# Antibody Recognition of an Acidic, Aromatic Surface on a DUF1292 Domain

An acidic protein surface sets a binder two problems at once. Its carboxylates call for positive charge or hydrogen bonds, while the greasy side chains between them call for nonpolar packing, and the two demands fall within a few ångströms of each other. The target here was a DUF1292 domain-containing protein from Bacillales, and the binder was an antibody Fv with a heavy chain (HC) and a light chain (LC). Every structure and every outcome below was computed; none was measured in an assay.

Target sequence: MSIPLELDGAKVLKYTKNDTTKQLSLMVFEEEDGSTNEVPITALAIAQYDKDDRYYLFLCDQDWEVQNDYLLDSIEECISFAEDFGIFNEDWSER

Starting binder, HC then LC: VH: QVQLVQSGAEVRKPGASVKVSCKASGDINNNNNISWVRQAPGQGLEWMGSIMLMFGNTAYAQKFQGRVTITADESTSTAYMELSSLRSEDTAIYYCARRDYGRSGLDSWGKGTLVTVSS VL: DIQMTQSPSTLSASIGDRVTITCRASEGVADFLAWYQQKPGKAPKLLIYKADNLESGAPSRFSGSGSGTDFTLTISSLQPDDFATYYCQQSYRKPLTFGGGTKLEIK

Predicted structure:
């Protein structure tokens, strides 16, 4: 599935493969009825809002929906932080 | 402000295991990483590994790979470090410390847990 | 692993001195370097983050500089409270690694 040009209104600059067979992490939510809902994180993206000099590291599901994010000072910081999810330098694609 | 409260001192025989806890409280967000850092008597600081508190993703220094297990309970904001096959050289103070993604440093530290390994 | 080489290992100085401690990384770490102060029997305390940013509550006589591989911690005028051990630490690549420490002693 192709990544959109924007995620949550931010322009995508770099992204990983979105591979549903390779879970990077798992979001766990508790529903109102006491049950749990789990959303796999299957891709990361680095994006920037217009006129912002900082960068978002987006944690995305299989549909490229943003499930969580980190606001960081540079693309280098985003790449460094992505190692916590098992994403290394060779895993990134340019937009 | 984040506060990290560690479990109390432990004494162990060689070959045993020890599990130290680290409870985070205060202004905690889901983006916190908890690192474990040890310091043997009179020695420097040694990073052992870390866990993302929300996600459970872990990383380990290779020196400790296979002997250390870091876990977390997100519902209680508590991280755990278990070190197995203890030897006398594992006698050290074990600190937990928080890494906030926006600061790139370990900006909150527990008081440390002394683990003594003696025959 | 990125090795952090800190020098000197021990430094004797007098109150009022300007003190400089250096830290060298075995490979580039951009500005992802922190400095910690540790007093005997206490946990380390973050002093400088991202090479040159003073942590809130740290005295203004402390400053950091450098990028890439070469970093410096400076104390402009040494005070009695500054006798401690100082550690640098990179957070660019896992595993996170510390320098060997600099023990700052009263002359």
């Amino acid at each position: 599935m192709s990544i959109p040009l924007e995620l949550d209104g931010a322009k995508v600059l770099k992204y990983t493969k979105n591979d549903t067979t390779k879970q990077l992490s798992l979001m766990v939510f508790e529903e109102e009825d006491g049950s749990t809902n789990e959303v796999p994180i299957t891709a990361l993206a680095i994006a920037q809002y217009d006129k912002d000099d900082r960068y978002y590291l987006f944690l995305c599901d299989q549909d490229w929906e943003v499930q969580n994010d980190y606001l960081l000072d540079s693309i280098e910081e985003c790449i460094s932080f992505a190692e916590d999810f098992g994403i290394f330098n060779e895993d990134w694609s340019e937009r | 402000q984040v506060q990290l409260v560690q479990s109390g001192a432990e004494v162990r025989k060689p070959g045993a295991s020890v599990k130290v806890s680290c409870k985070a409280s205060g202004d905690i967000n889901n983006n916190n990483n908890i690192s474990w850092v040890r310091q043997a008597p009179g020695q420097g600081l040694e990073w052992m590994g870390s866990i993302m508190l929300m996600f459970g993703n872990t990383a380990y220094a290779q020196k400790f790979q296979g002997r250390v297990t870091i876990t977390a309970d997100e519902s209680t904001s508590t991280a755990y470090m278990e070190l197995s096959s203890l030897r006398s050289e594992d006698t050290a103070i074990y600190y937990c410390a928080r890494r906030d993604y926006g600061r790139s440093g370990l900006d909150s530290w527990g008081k440390g847990t002394l683990v003594t390994v003696s025959s | 692993d990125i090795q952090m080489t800190q020098s000197p290992s021990t430094l004797s100085a007098s109150i009022g001195d300007r003190v400089t401690i250096t830290c060298r990384a075995s490979e580039g770490v951009a500005d992802f370097l922190a400095w910690y102060q540790q007093k005997p029997g206490k946990a380390p305390k973050l002093l400088i983050y991202k090479a040159d940013n003073l942590e809130s509550g740290a005295p203004s006589r402390f400053s950091g500089s450098g990028s890439g591989t070469d970093f410096t911690l400076t104390i402009s005028s040494l005070q009695p409270d500054d006798f401690a051990t100082y550690y640098c630490q990179q957070s660019y690549r896992k595993p996170l690694t510390f320098g060997g420490g600099t023990k700052l002693e009263i002359k």

Residues are numbered sequentially along each chain shown. In the starting model, the HC covered the target's strand residues and reached the helical residues F81, D84 and F85. F55 of the HC sat among S25, M27, L59 and F85. The LC lay along the acidic side, facing D73, E76, E77, S80, E83 and D84. Each trial applied its edits to the parent sequence, meaning the best design so far.

## Y70, the E76–E77 pair and the L24–S25 strand

Trial 1 combined HC N31F + LC F32R. In the parent sequence, HC N31 packed against target Y70, and LC F32 lay against target E76 and E77. The verdict on HC N31F + LC F32R was strongly reduced predicted binding, so the parent stayed. Neither new side chain could be placed with confidence. Arginine's positive charge should have suited two glutamates, so charge matching alone was apparently not enough, though the two edits could not be separated.

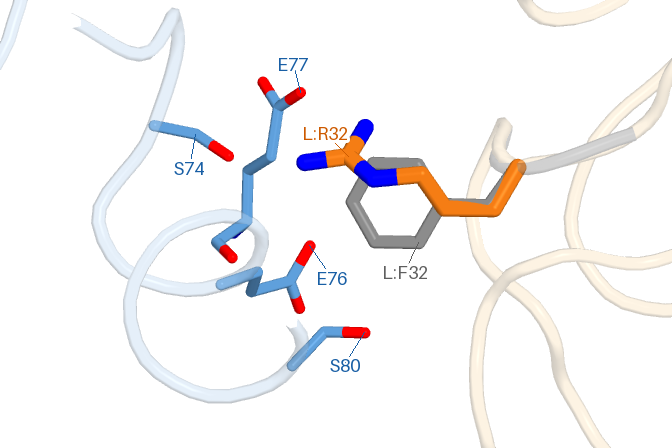
LC F32R (old side chain gray, new one orange) on the parent pose, with target residues S74, E76, E77 and S80 in blue. Here and below, any dashes link polar atoms that lie close in one sampled model; the text follows the consensus of the predictions, so the two can differ.

Trial 2 combined LC F32N + LC Y92N. F32 touched E76 and E77 as before, while the backbone of LC Y92 hydrogen-bonded to target S80. The F32N + Y92N variant was predicted to be a far weaker binder than the parent, which was kept. No reliable pose emerged. One plausible factor was the loss of aromatic surface at LC 92, since asparagine is small and polar.

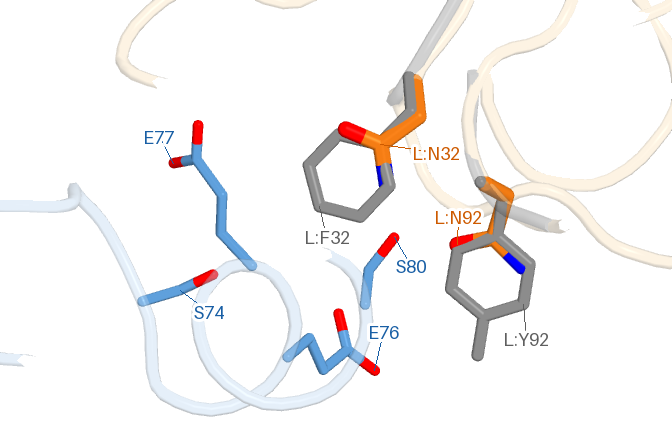
LC F32N and Y92N on the parent pose, with target residues S74, E76, E77 and S80.

Trial 3 combined HC N57W + LC A30K. The side chain of HC N57 hydrogen-bonded to the backbone of target L24 and D84 and also to S25; LC A30 had no lasting contact. The sequence containing HC N57W + LC A30K was predicted to bind the target much more loosely and was set aside. The model gave no dependable position for either residue. Tryptophan is far bulkier than asparagine and probably could not replace its set of hydrogen bonds.

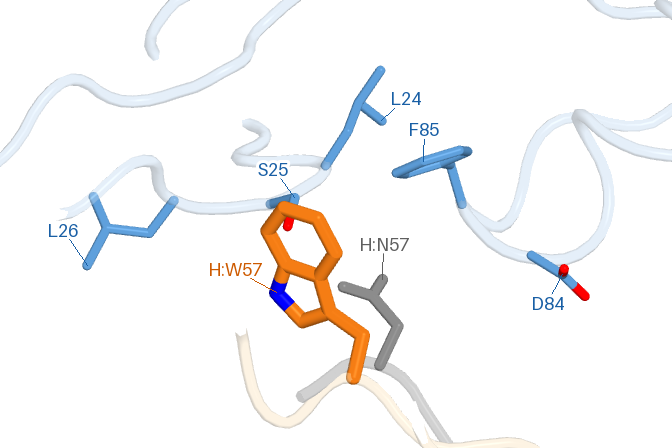
HC N57W on the parent pose, with target residues L24, S25, L26, D84 and F85.

Trial 4 combined HC N31Y + LC F32K + LC R93K. The old residues met Y70 (HC N31), E76 and E77 (LC F32), and E83, with which LC R93 formed a salt bridge. With these three edits in the binder, predicted binding to the target went down by a wide margin, and the parent was retained. The new side chains had no trustworthy placement, so the contacts could not explain the loss. Charge was conserved at LC 93, which made a simple loss of charge there an unlikely cause.

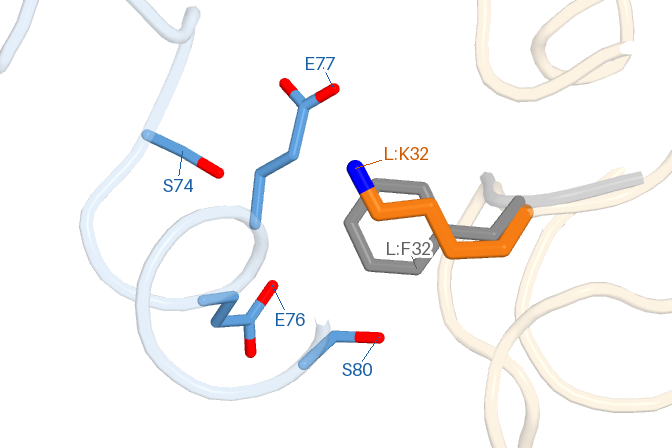
LC F32K on the parent pose, with target residues S74, E76, E77 and S80.

## The light chain along S80, E83 and D84, and its neighbors

Trial 5 combined LC Y92F + LC K94R. Y92 held S80 through its backbone, while K94 packed against target E83 and formed a salt bridge with D84. The outcome of LC Y92F + LC K94R for predicted engagement of the target was a large improvement, and both edits were carried forward. F92 kept the backbone bond and also packed on S80. R94 kept its earlier contacts and added a backbone hydrogen bond to E83. On the HC, N30 gained a backbone bond to Y70, M52 reached F81 and F55 reached Y70, while Y101 moved off Y70. Fuller contact along the helical residues was a likely reason, but the share of each edit remained unknown.

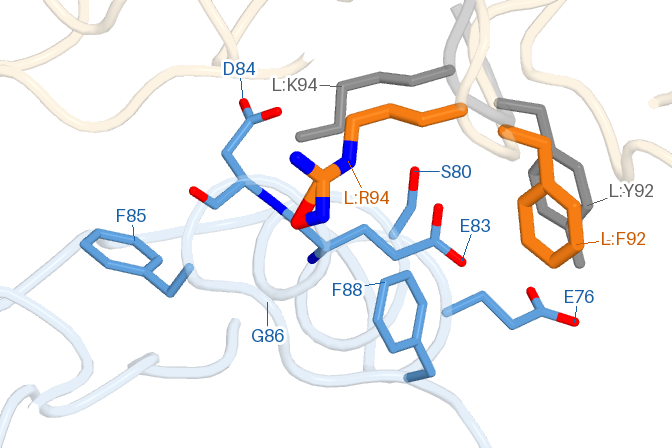
LC K94R and Y92F, with target residues E76, S80, E83, D84, F85, G86 and F88.

Trial 6 combined HC R99M + LC K50Y. HC R99 only grazed S80, whereas LC K50 formed salt bridges with target D73 and E77. HC R99M + LC K50Y, applied to this binder, yielded a much looser binder by prediction, and the parent sequence stood. M99 made no lasting contact, and Y50 retained only a slight touch on E77. The likely reason was lost positive charge opposite the two acids, since tyrosine cannot form those salt bridges.

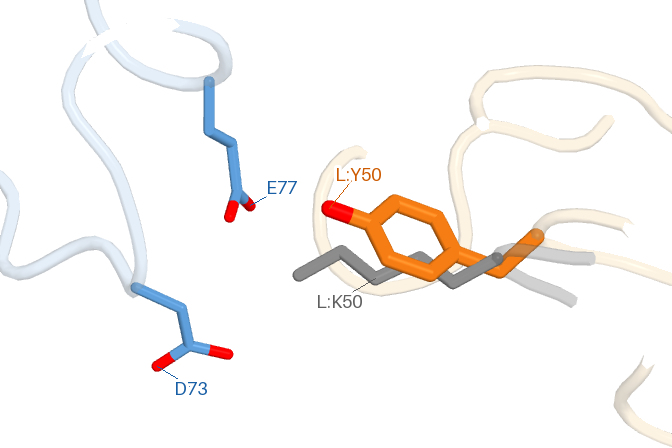
LC K50Y, with target residues D73 and E77.

Trial 7 combined HC S104P + LC R94K. HC S104 hydrogen-bonded to E77; LC R94 bonded to E83 through its backbone, packed on E83 and paired with D84. The verdict on HC S104P + LC R94K was severely reduced predicted binding, and neither edit was kept. P104 merely brushed E77. K94 preserved the backbone bond and the salt bridge but packed on D84 instead of E83. LC F32 gained contact with S80, while HC N30 lost its bond to Y70 and LC R93 its salt bridge with E83. Proline has no hydroxyl to replace serine's, which may have contributed.

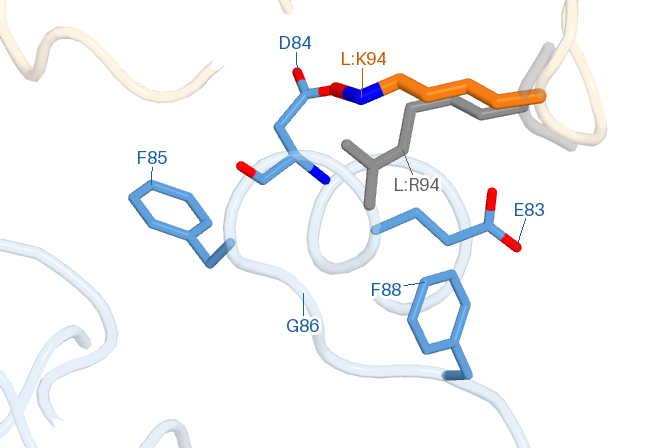
LC R94K, with target residues E83, D84, F85, G86 and F88.

## D84, F81 and the strand edge at N68–Y70

Trial 8 combined HC S50V + HC Y101P + LC R93S. HC S50 lay at the margin of D84, HC Y101 packed on F81 and hydrogen-bonded to D84, and LC R93 paired with E83. The variant carrying all three was predicted to be a far weaker binder than the parent, which remained in place. None of the new residues settled into a confident position. Proline offers neither the aromatic ring nor the hydroxyl of Y101, a probable part of the loss.

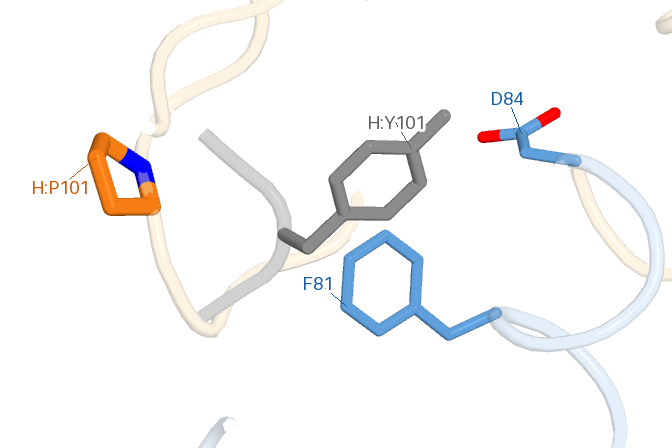
HC Y101P on the parent pose, with target residues F81 and D84.

Trial 9 combined HC N30D + HC N31Y + LC R93Y. HC N30 hydrogen-bonded to target N68 and, through its backbone, to Y70; HC N31 packed on Y70; LC R93 paired with E83. The sequence containing these edits was predicted to bind the target more loosely, a plain loss, and was not adopted. Y31 still packed on Y70 and gained a hydrogen bond to the backbone of D69. D30, however, had no steady contact, Y93 only skimmed E83, and HC N33 lost a hydrogen bond to D84, although LC F92 gained packing on E76. The new tyrosine contacts seemingly did not repay the lost polar ones.

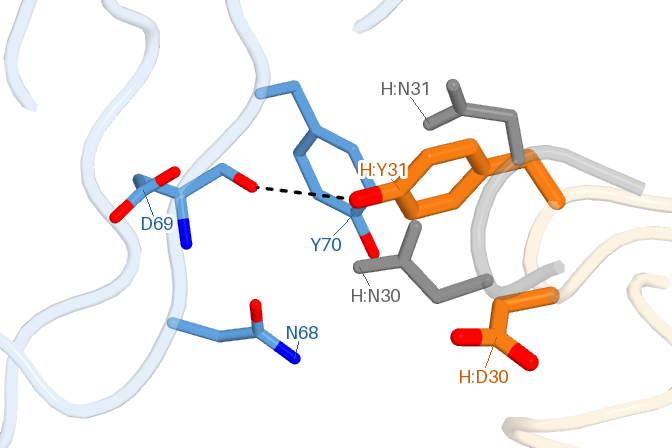
HC N31Y and N30D, with target residues N68, D69 and Y70.

Trial 10 combined HC S50N + LC F32A + LC R94H. S50 sat at the edge of D84, F32 packed on E76 and E77, and R94 engaged E83 and D84 as before. With these edits made, predicted binding to the target stayed about where it was, and the parent was kept. N50 formed a hydrogen bond to D84, while A32 lost lasting contact. H94 kept its backbone bond to E83, packed on both acids and replaced the salt bridge with a hydrogen bond. HC Y101 exchanged its bond to D84 for packing on Y70 and L72, and Y70 lost contacts with HC N30 and F55. Gains and losses appeared to offset one another.

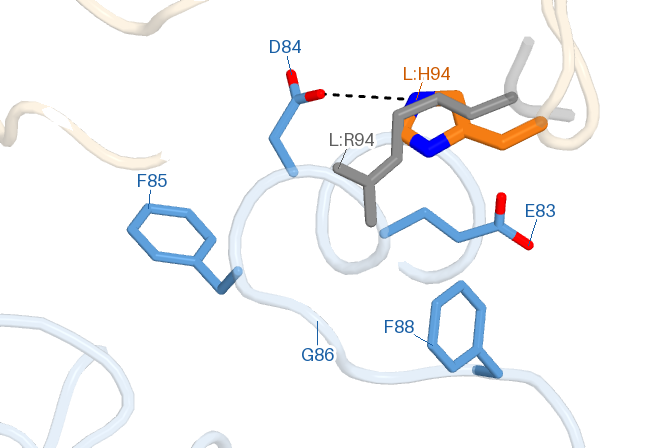
LC R94H, with target residues E83, D84, F85, G86 and F88.

## The E76–E83 face and the M27 contact

Trial 11 combined LC D31N + LC F32L + LC R93H. D31 had no steady contact, F32 packed on E76 and E77, and R93 formed its salt bridge with E83. The outcome of this set for predicted engagement of the target was an improvement, and all three edits were carried forward. L32 packed on E77, and H93 both packed on and hydrogen-bonded to E83. LC A30 and F92 gained packing on E76, while HC N30 lost its bond to Y70 and LC R94 its packing on E83. N31 still touched nothing steadily, but removing a negative charge near an acidic surface may have helped.

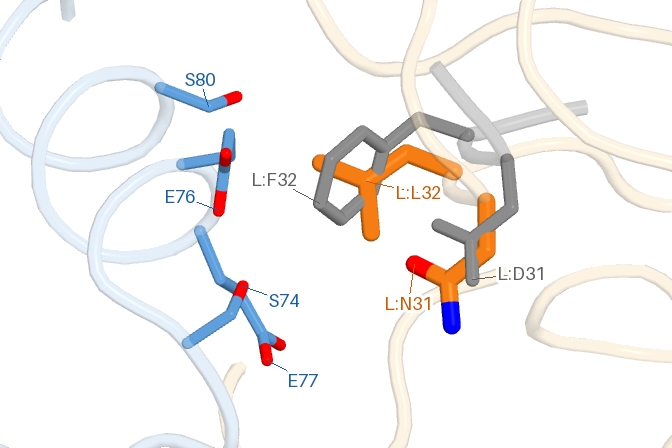
LC F32L and D31N, with target residues S74, E76, E77 and S80.

Trial 12 combined HC M52Y + LC F92W + LC R94Q. HC M52 packed on D84 and F85. LC F92 packed on E76 and S80, with its backbone bonded to S80. LC R94 hydrogen-bonded to S80, including its backbone, bonded to E83 through its own backbone and paired with D84. Applied to this binder, the three edits yielded a much looser binder by prediction and were dropped. Y52 packed on F81 and D84 and hydrogen-bonded to D84; W92 added I79 to its contacts; Q94 held E83 and D84 without a salt bridge. Yet HC F55 lost L59 and F85, and HC Y101 lost its bond to D84. The bulk of the larger aromatics may have disturbed the neighboring packing.

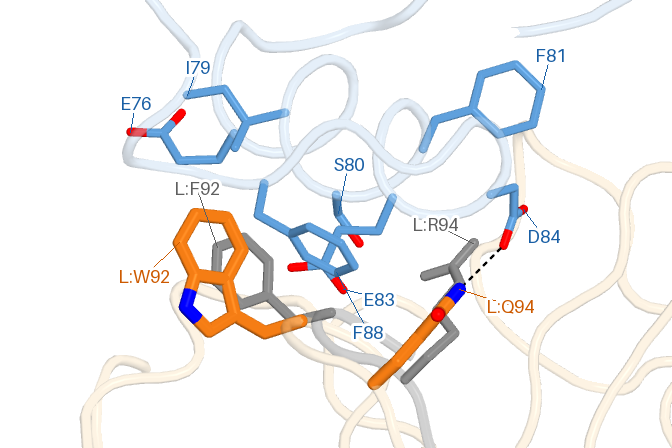
LC F92W and R94Q, with target residues E76, I79, S80, F81, E83, D84 and F88.

Trial 13 combined HC M54P + HC R99P + LC L32R. HC M54 packed on target M27, HC R99 grazed S80, and LC L32 packed on E77. The verdict on this set was heavily reduced predicted binding, and the parent sequence was retained. No new side chain had a confident pose. Proline is rigid, and two of them in the binding loops may have disturbed the loop shapes, but L32R could not be excluded as a cause.

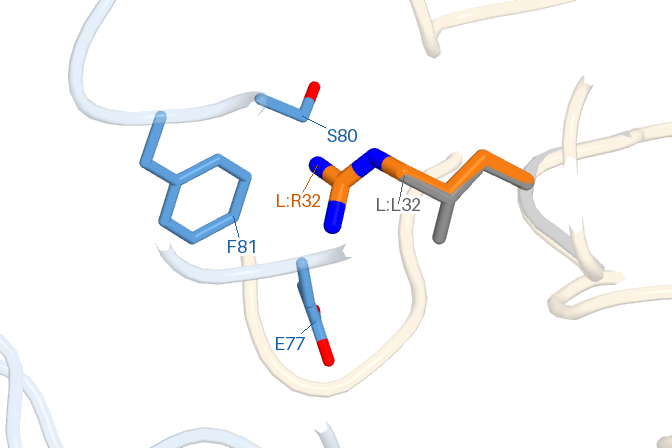
LC L32R on the parent pose, with target residues E77, S80 and F81.

## The heavy-chain contact with F81, D84 and F85

Trial 14 combined HC N29D + HC M52L. N29 had no steady contact, and M52 packed on D84 and F85. The N29D + M52L variant was predicted to be about equal to the parent in binding, so the parent was kept. D29 still touched nothing steadily, L52 packed on F81, D84 and F85, and LC R94 regained packing on E83. Leucine and methionine are both nonpolar and similar in size, which fits the small effect.

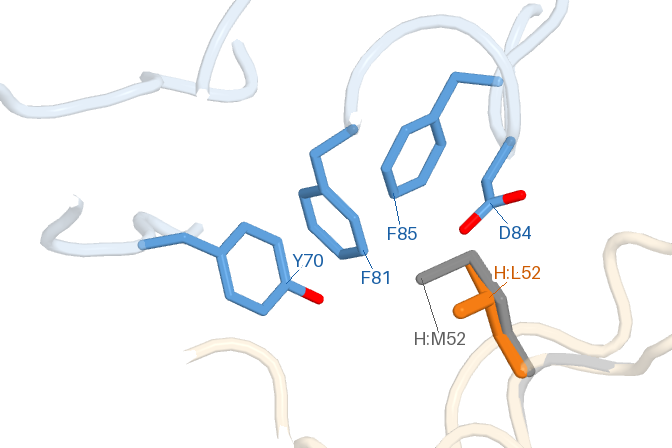
HC M52L, with target residues Y70, F81, D84 and F85.

Trial 15 combined HC N33T + HC M52L. N33 made only marginal contact with D84, and M52 again packed on D84 and F85. The sequence containing N33T + M52L was predicted to bind the target with about the same tightness, and the parent was kept. T33 remained marginal at D84, L52 packed on F81 and F85, and HC F55 gained L26. Exchanging one small polar residue and one nonpolar residue for similar ones plausibly left the chemistry little altered.

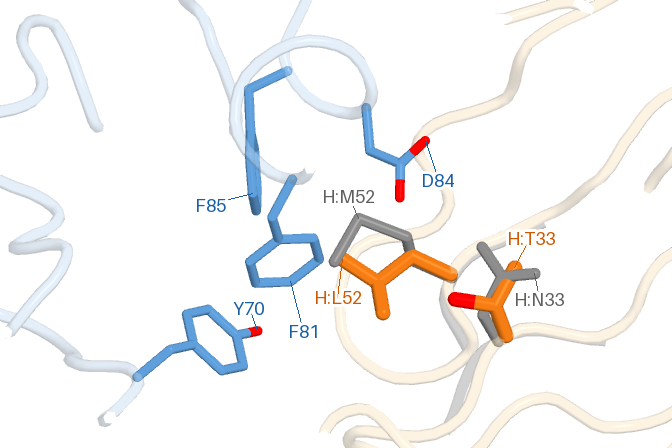
HC M52L and N33T, with target residues Y70, F81, D84 and F85.

## The final complex

The best design overall was the parent left after Trial 11, the starting sequence with LC D31N, F32L, Y92F, R93H and K94R. It was predicted to bind far better than the start.

Final binder, HC then LC: VH: QVQLVQSGAEVRKPGASVKVSCKASGDINNNNNISWVRQAPGQGLEWMGSIMLMFGNTAYAQKFQGRVTITADESTSTAYMELSSLRSEDTAIYYCARRDYGRSGLDSWGKGTLVTVSS VL: DIQMTQSPSTLSASIGDRVTITCRASEGVANLLAWYQQKPGKAPKLLIYKADNLESGAPSRFSGSGSGTDFTLTISSLQPDDFATYYCQQSFHRPLTFGGGTKLEIK

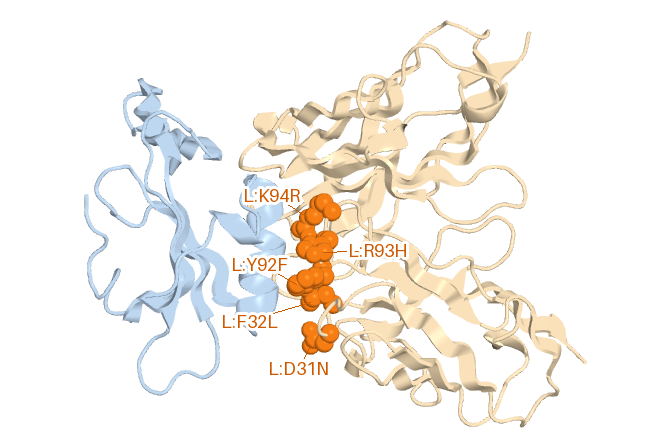
The whole final complex, target pale blue and binder pale orange, with side chains that differ from the start as orange spheres.

## What this site asks of a binder

The predictions favored a division of labor. On the HC, nonpolar side chains at 52, 54 and 55 covered M27, L59 and F85; leucine served about as well as methionine at 52, while F55 was never varied. N57 supplied hydrogen bonds to L24, S25 and D84, and Y101 combined packing on F81 with a bond to D84. At HC 31, asparagine was the safer choice, since phenylalanine and tyrosine appeared only in losing sets.

On the LC, the predictions favored lysine at 50, opposite D73 and E77, and arginine at 94, beside E83 and D84; histidine at 94 came in a set that broke even. Phenylalanine suited 92, where asparagine and tryptophan both accompanied large losses. Histidine at 93 and leucine at 32 arrived together in an improvement. Positive charge at 32 appeared only in losing sets despite the nearby glutamates, so an acidic neighbor did not by itself justify a basic residue.

Proline at HC 54, 99, 101 or 104 is best avoided, as is bulk that displaces F55. Because edits were always tested in combination, these remain leanings about single positions, not proofs, and whether any of these designs binds in reality is unknown.